A binder for this bacterial MIP18 family-like domain-containing protein faces a problem of mixed chemistry. The site is largely made of loops, where proline, leucine and tyrosine side chains lie beside exposed backbone and an aspartate. The binder has to cover the greasy parts while leaving the polar groups with partners or with water.

Target sequence: MTKQDILRVLDHILDPDLRDRSIVEMGFVREDDIEVKEEEIQVSYTVGGPLCPYSAAVGIIIRYTLHQKFKKRIRVRMKEGHYQQELVNQILGDEAQFNEFFEKIKSQNLLSACLRA

The starting design is a 92-residue minibinder: GPVKLLSVMMLDPRTVEMAFLFRGMVFSLRLPLAQLRRARRRASDEAISEAYAAIVRRAHAEGLKRASSTLRDRRGRPIRVTAEITPRPANQ

Every structure and binding effect described here is a computed prediction, and none is measured.

At the start, the binder's first strand runs past target P53, Y54, Y83 and Q84 and places M9 against the helical target residues L87, I91 and F101. Two binder helices surround target L51, and one presents R37 and R40 to target D17. Each design mutates the parent, meaning the best binder so far.

## Design 1

Problem: If V8→T/R37→L were the only difference from the parent, would predicted binding remain the same?

Solution: No, it would fall sharply. T8 still touches target L51 and P53, but trades a backbone hydrogen bond with target Q84 for bonds with P50. L37, in helix 1, cannot reproduce arginine's hydrogen bond to the backbone of target D17. Either a shifted strand or the missing polar partner could be responsible.

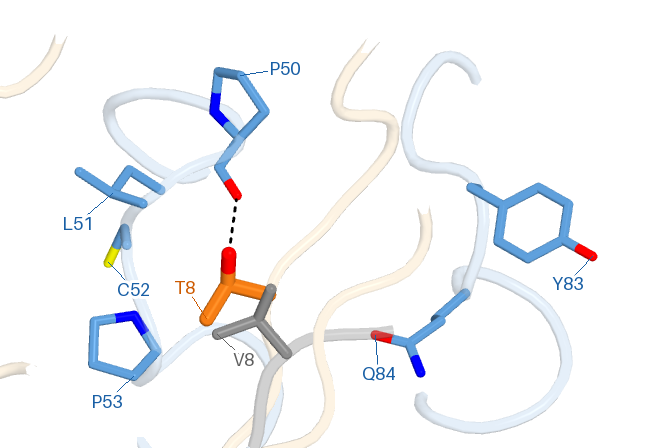
V8→T near target P50, L51, P53 and Q84, with the old side chain gray, the new one orange and target residues blue. Throughout, dashed lines are the polar contacts of just the one model drawn; some don't hold up in repeat predictions, and the text doesn't count them.

## Design 2

Problem: How does L6→S/M10→I/L33→D alter the way the binder recognises the target?

Solution: Predicted recognition worsens. In strand 1, I10 gains a backbone hydrogen bond with target P53 and keeps Y54, but loses methionine's packing against the proline. Positions 6 and 33 only graze the target before and after. Binder M18 and L36 also let go of target L51, so thinner hydrophobic coverage is a plausible cause.

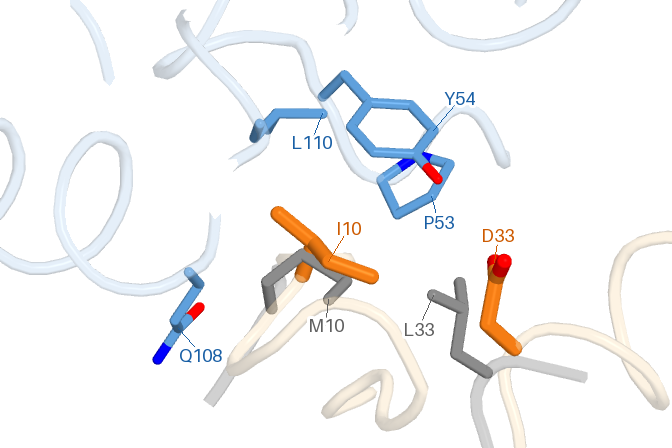
M10→I and L33→D beside target P53 and Y54.

## Design 3

Problem: What would you expect from applying L5→F/L11→Y/I48→F?

Solution: Expect weaker binding. F5 adds target L51 to its contact with Y83, Y11 gains a backbone hydrogen bond to target Q108, and F48 in helix 2 stays against L51. Yet binder M18 and L36 lose L51. The added rings may crowd that leucine's other partners.

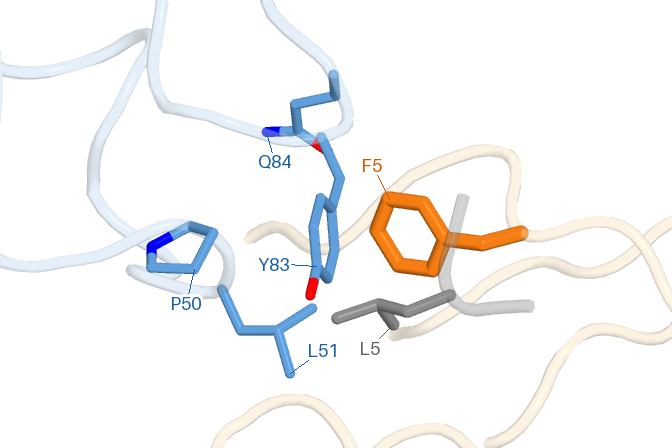
L5→F with target P50, L51, Y83 and Q84.

## Design 4

Problem: Is S7→K/M10→L likely to harm binding?

Solution: No, it is predicted to be neutral, and the parent stays. L10 covers target P53 and Y54 as methionine does, a sensible exchange of similarly sized nonpolar residues. K7 reaches target L87, which serine hardly touches, without evident benefit.

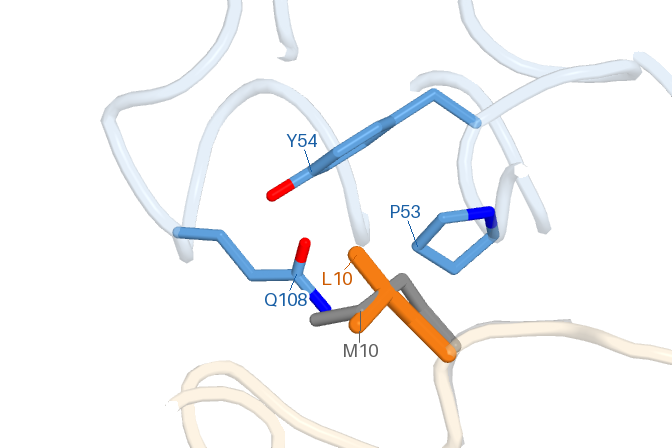
M10→L beside target P53, Y54 and Q108.

## Design 5

Problem: Give a verdict on D45→A/S49→L: tighter, looser or the same binding?

Solution: Tighter, by prediction, and this becomes the parent. Both positions lie in helix 2. A45 gives up aspartate's hydrogen bond to the target L51 backbone, but keeps P50 and L51 and adds Y83. L49 rests against L51 and Y83, where serine offers almost nothing. Nonpolar side chains probably suit this leucine and aromatic ring better. Elsewhere, binder L11 gains a backbone hydrogen bond to target Q108, while binder M9 loses target I91.

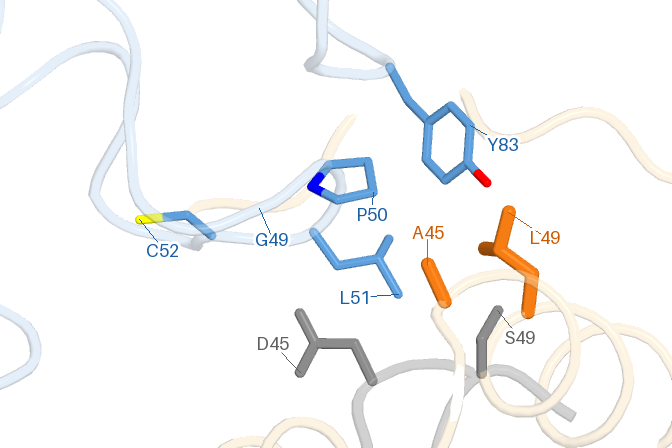
D45→A and S49→L near target P50, L51 and Y83.

## Design 6

Problem: With L5→I/L33→A as the only change, would predicted binding remain the same?

Solution: Yes, roughly, so neither mutation is kept. I5 takes over leucine's contact with target Y83. Shortening residue 33 in helix 1 removes only a glancing touch on target P53 and Y54, so there is apparently little to lose.

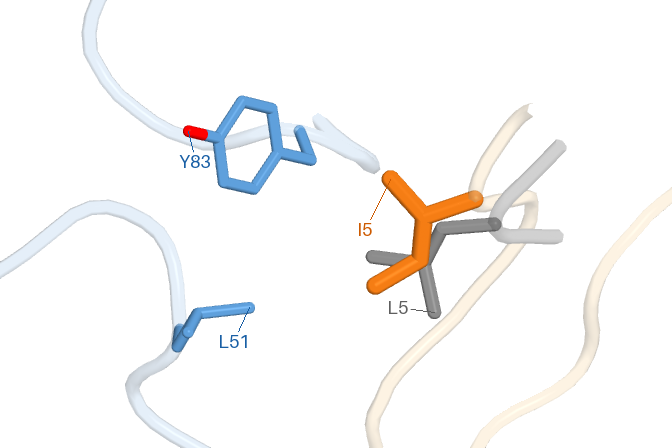
L5→I beside target L51 and Y83.

## Design 7

Problem: How does L11→Q/L36→K affect recognition of the target?

Solution: Predicted recognition worsens greatly. In the parent, L11 hydrogen-bonds through its backbone to target Q108, and L36 in helix 1 leans on target P53. The mutant cannot be placed on the target with confidence, so its contacts are unknown. A charged lysine beside the nonpolar proline ring is one plausible cause.

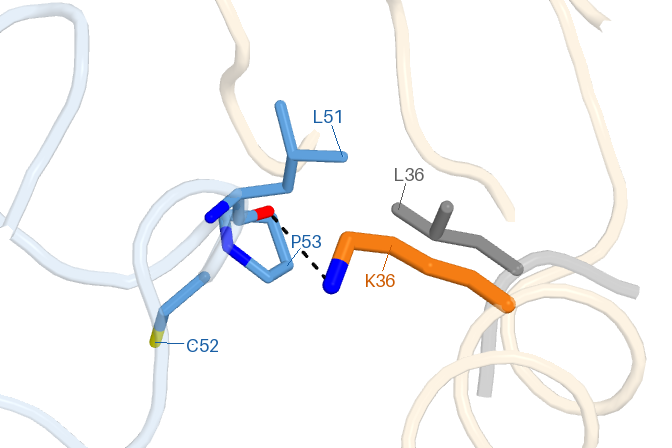
L36→K with target L51, C52 and P53.

## Design 8

Problem: What would you expect if A45→D/L49→I were applied?

Solution: Expect roughly unchanged binding; the parent keeps A45 and L49. Both new residues lose target Y83, but D45 still touches P50 and L51, and I49 still covers L51. Since aspartate returns at little cost, the gain in design 5 probably owes more to a hydrophobic residue at 49.

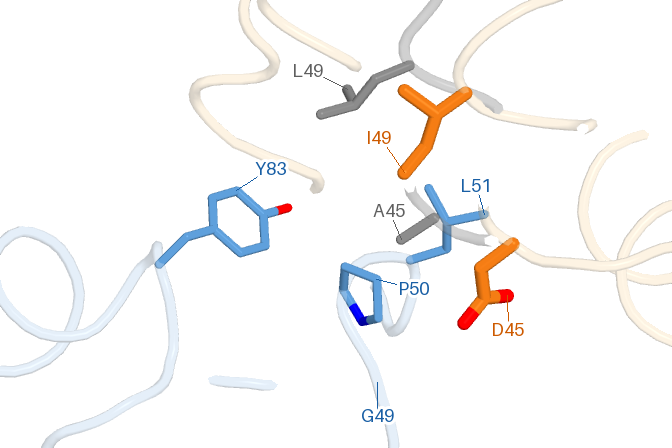
A45→D and L49→I near target P50, L51 and Y83.

## Design 9

Problem: Is M9→F/M10→F likely to be harmful?

Solution: No, it is predicted to help, and this is the new parent. F9 retains target L87 and F101 and regains I91, as might be expected of a broad ring in a hydrophobic patch. F10 stops packing against target P53 but keeps Y54, extends to K104, I105, Q108 and L110, and adds a backbone hydrogen bond to K104. This design alone cannot say which ring matters more.

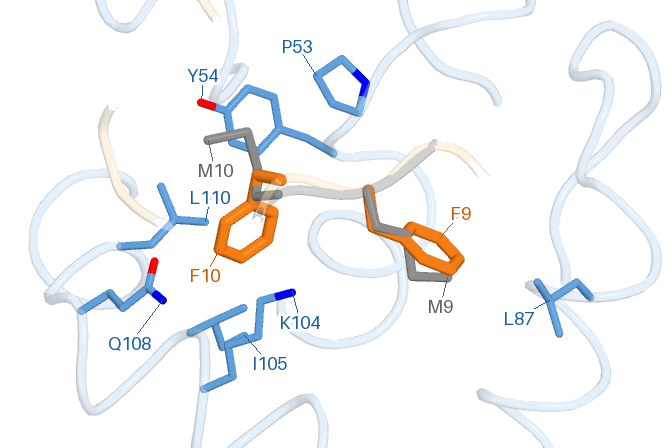
M9→F and M10→F among target P53, Y54, L87, K104, I105 and Q108.

## Design 10

Problem: Does F10→V/L11→I/A45→V give tighter, looser or the same binding?

Solution: Looser, in the prediction. V10 reaches only target P53 and Y54, I11 loses the backbone hydrogen bond to target Q108, and V45 keeps L51 but loses P50 and Y83. All three residues branch close to the backbone, which may fit these positions poorly, but their effects cannot be separated.

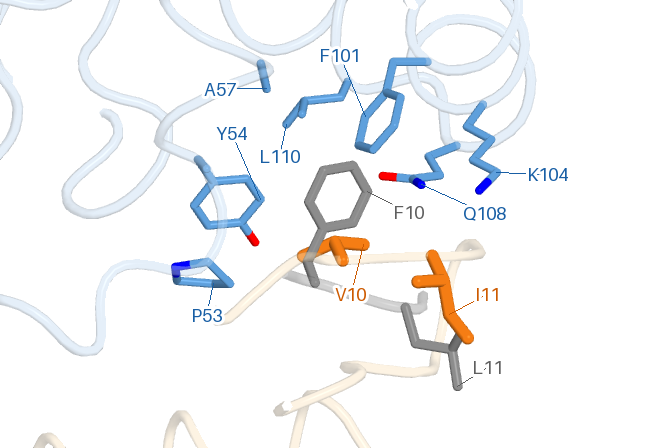
F10→V and L11→I near target P53, Y54, K104 and Q108.

## Design 11

Problem: If only F10→M/A34→S changed, would predicted binding remain the same?

Solution: Yes, about the same, and the parent stands. M10 returns to target P53 and Y54 and abandons the ring's wider contacts, while residue 34 has no steady contact either way. Those extra contacts seem dispensable, which points to F9 as the main source of the gain in design 9.

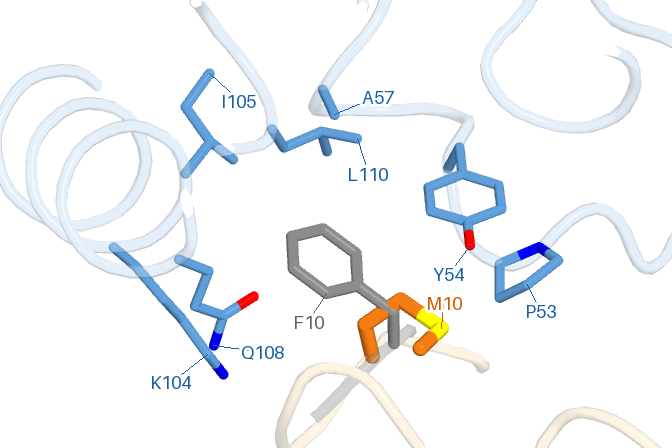
F10→M with target P53, Y54, K104, I105 and Q108.

## Design 12

Problem: How does F9→L/R37→E change recognition?

Solution: Predicted recognition becomes much worse. L9 touches only target F101, losing L87 and I91. R37 makes little contact in this parent, but its replacement puts a negative charge near target D17, despite hydrogen-bonding to Y54. An underfilled patch and charge repulsion may both contribute.

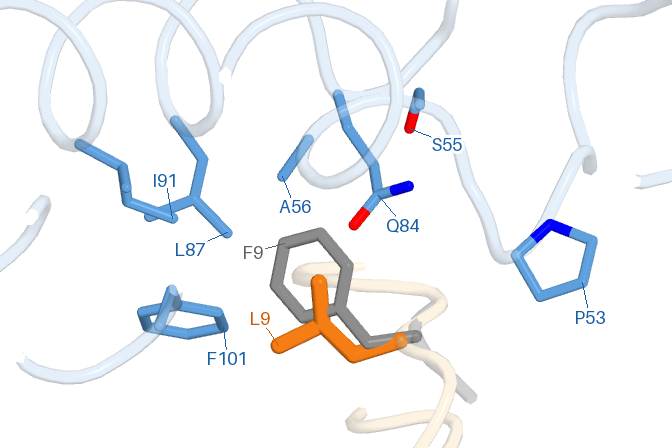
F9→L beside target L87, I91 and F101.

## Design 13

Problem: What would you expect from A19→K/F20→V?

Solution: Expect little change in binding, and the parent is retained. Neither strand 2 position holds a steady contact with the target before or after, which probably explains why such different side chains are tolerated.

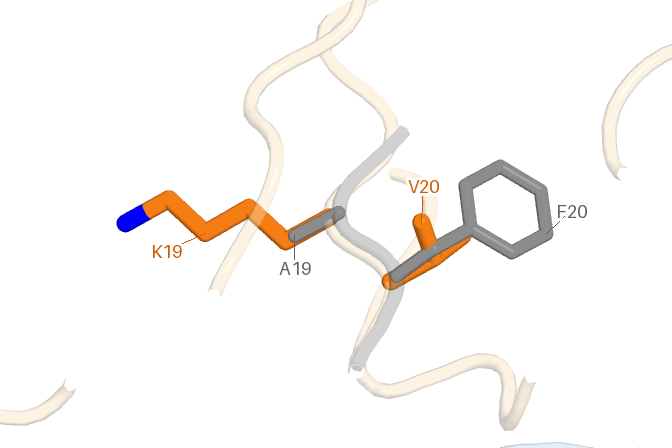
A19→K and F20→V, with no target residue near enough to draw.

## Design 14

Problem: Is F10→M/M18→R/R40→V likely to harm binding?

Solution: Yes, the predicted harm is large, and no reliable bound arrangement emerges. M10 is tolerated in design 11, so suspicion falls on the other two. Valine cannot supply R40's salt bridge to target D17 and may miss its contacts with L51 and C52. In strand 2, R18 introduces a charge where methionine brushes the hydrophobic target L51.

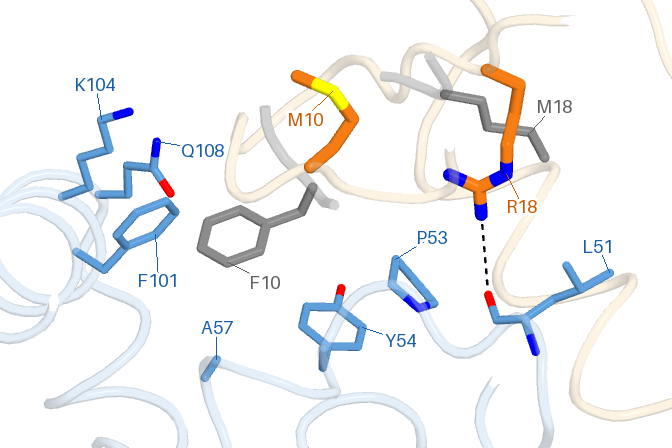
F10→M and M18→R near target L51, P53 and Y54.

## Design 15

Problem: What is the verdict on L5→M/L6→W/E46→D: tighter, looser or the same?

Solution: Predicted binding is about the same, so the parent stays. M5 adds target L51 and Q84 to Y83, M5 and W6 both form backbone hydrogen bonds with Q84, and D46 in helix 2 hydrogen-bonds to Y83. The contacts do not explain why these additions bring no gain.

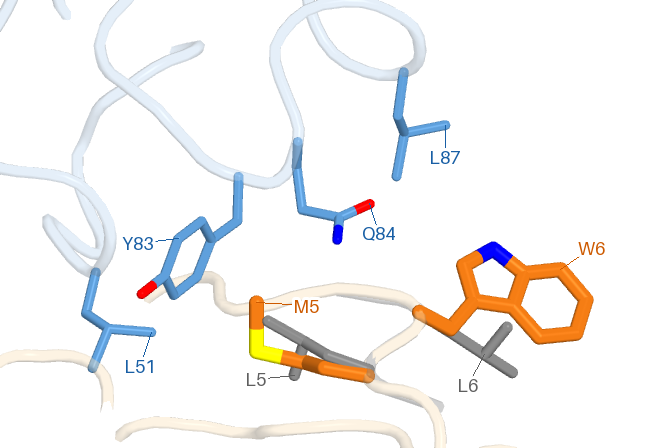
L5→M and L6→W with target L51, Y83, Q84 and L87.

## Design 16

Problem: Would predicted binding remain the same with R40→F/A45→L/E46→L?

Solution: No, it would drop steeply. F40 loses the salt bridge to target D17 and shifts from L51 and C52 to G49 and P50. L45 loses target Y83, and L46 makes no steady contact. Binder R37 picks up a salt bridge to D17 without rescuing the design. Together with design 14, this suggests that R40 supplies both a useful charge and well-placed packing.

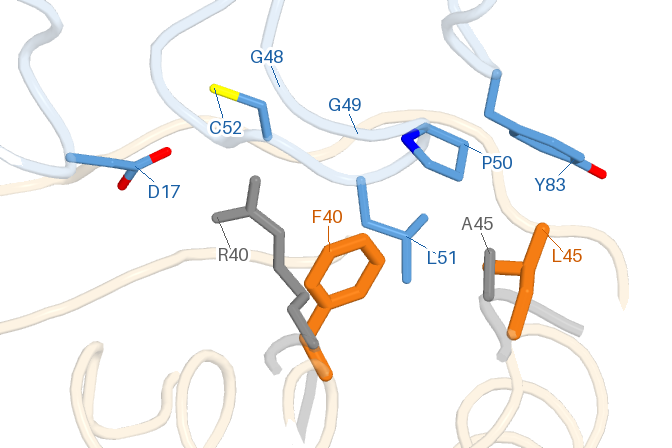
R40→F and A45→L near target D17, G49, P50, L51 and Y83.

## Design 17

Problem: How does F10→M/P13→N/L33→Y alter recognition of the target?

Solution: Predicted recognition improves, making this the parent. M10 again settles on target P53 and Y54, and N13, in a loop, only skims target Q108, as proline does. Y33 keeps leucine's contact with Y54, adds P53 and hydrogen-bonds to target D17, whose backbone also regains its bond with binder R37. Tyrosine is the likeliest contributor, with a ring for the nonpolar surface and a hydroxyl for the aspartate, though it is never tested alone.

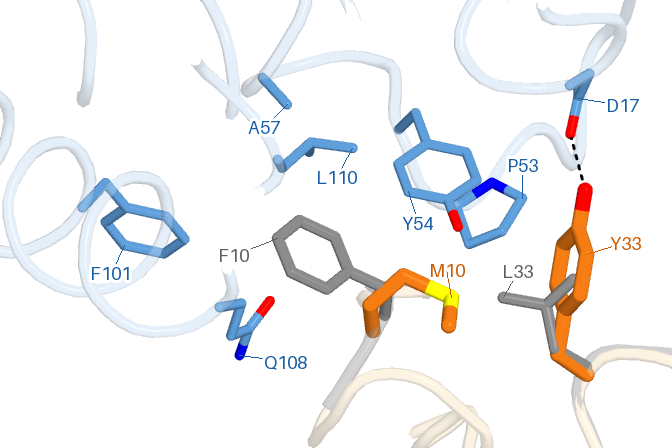
F10→M and L33→Y beside target D17, P53 and Y54.

## Design 18

Problem: What would you expect if L5→K/E46→R were applied?

Solution: Expect weaker binding. K5 keeps target Y83 and adds L51, while R46, like glutamate, scarcely reaches Y83. Binder N13 gains contacts with target Q108, but binder L36 loses target P53. A positive charge near the hydrophobic L51 may be costly, although the contacts give no clear answer.

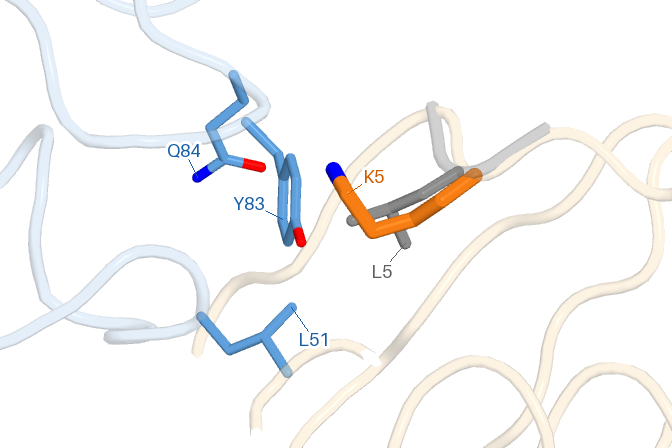
L5→K with target L51, Y83 and Q84.

## What this target wants

Design 17 is the best overall and is predicted, with a confidently modelled interface, to bind far better than the start. It carries M9→F/P13→N/L33→Y/D45→A/S49→L: GPVKLLSVFMLDNRTVEMAFLFRGMVFSLRLPYAQLRRARRRASAEAILEAYAAIVRRAHAEGLKRASSTLRDRRGRPIRVTAEITPRPANQ

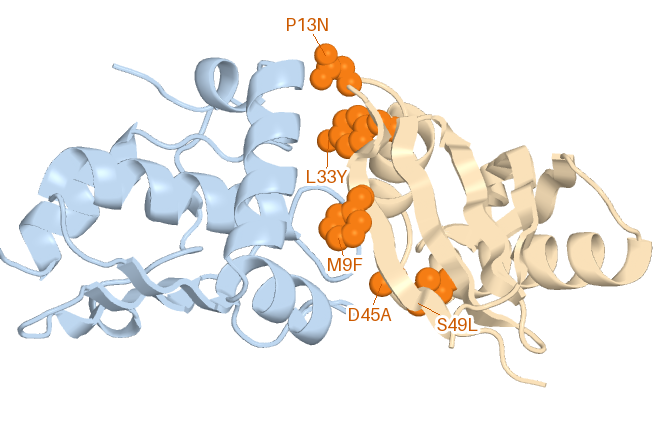
The final complex, with the target pale blue, the binder pale orange and side chains that differ from the start as orange spheres.

The predictions favor nonpolar cover for target L51, P53 and Y83, supplied by binder L5, V8, V16, L36, A45, I48 and L49. Position 49 does well with leucine or isoleucine, and 45 with a small residue. The target's L87, I91 and F101 patch appears to prefer phenylalanine at binder position 9. At 10, methionine, leucine or phenylalanine can cover target Y54, whereas valine and isoleucine appear only in weaker designs.

For the polar groups, the predictions favor surrounding target D17 with binder Y33, R37 and R40, and keeping the backbone hydrogen bonds from binder V8 and L11 to target Q84 and Q108.

They argue against replacing either arginine, putting an acid near target D17, or placing positive charges at binder positions 5, 18 and 36, although each of these warnings comes from combined mutations. Extra contacts alone do not ensure better predicted binding.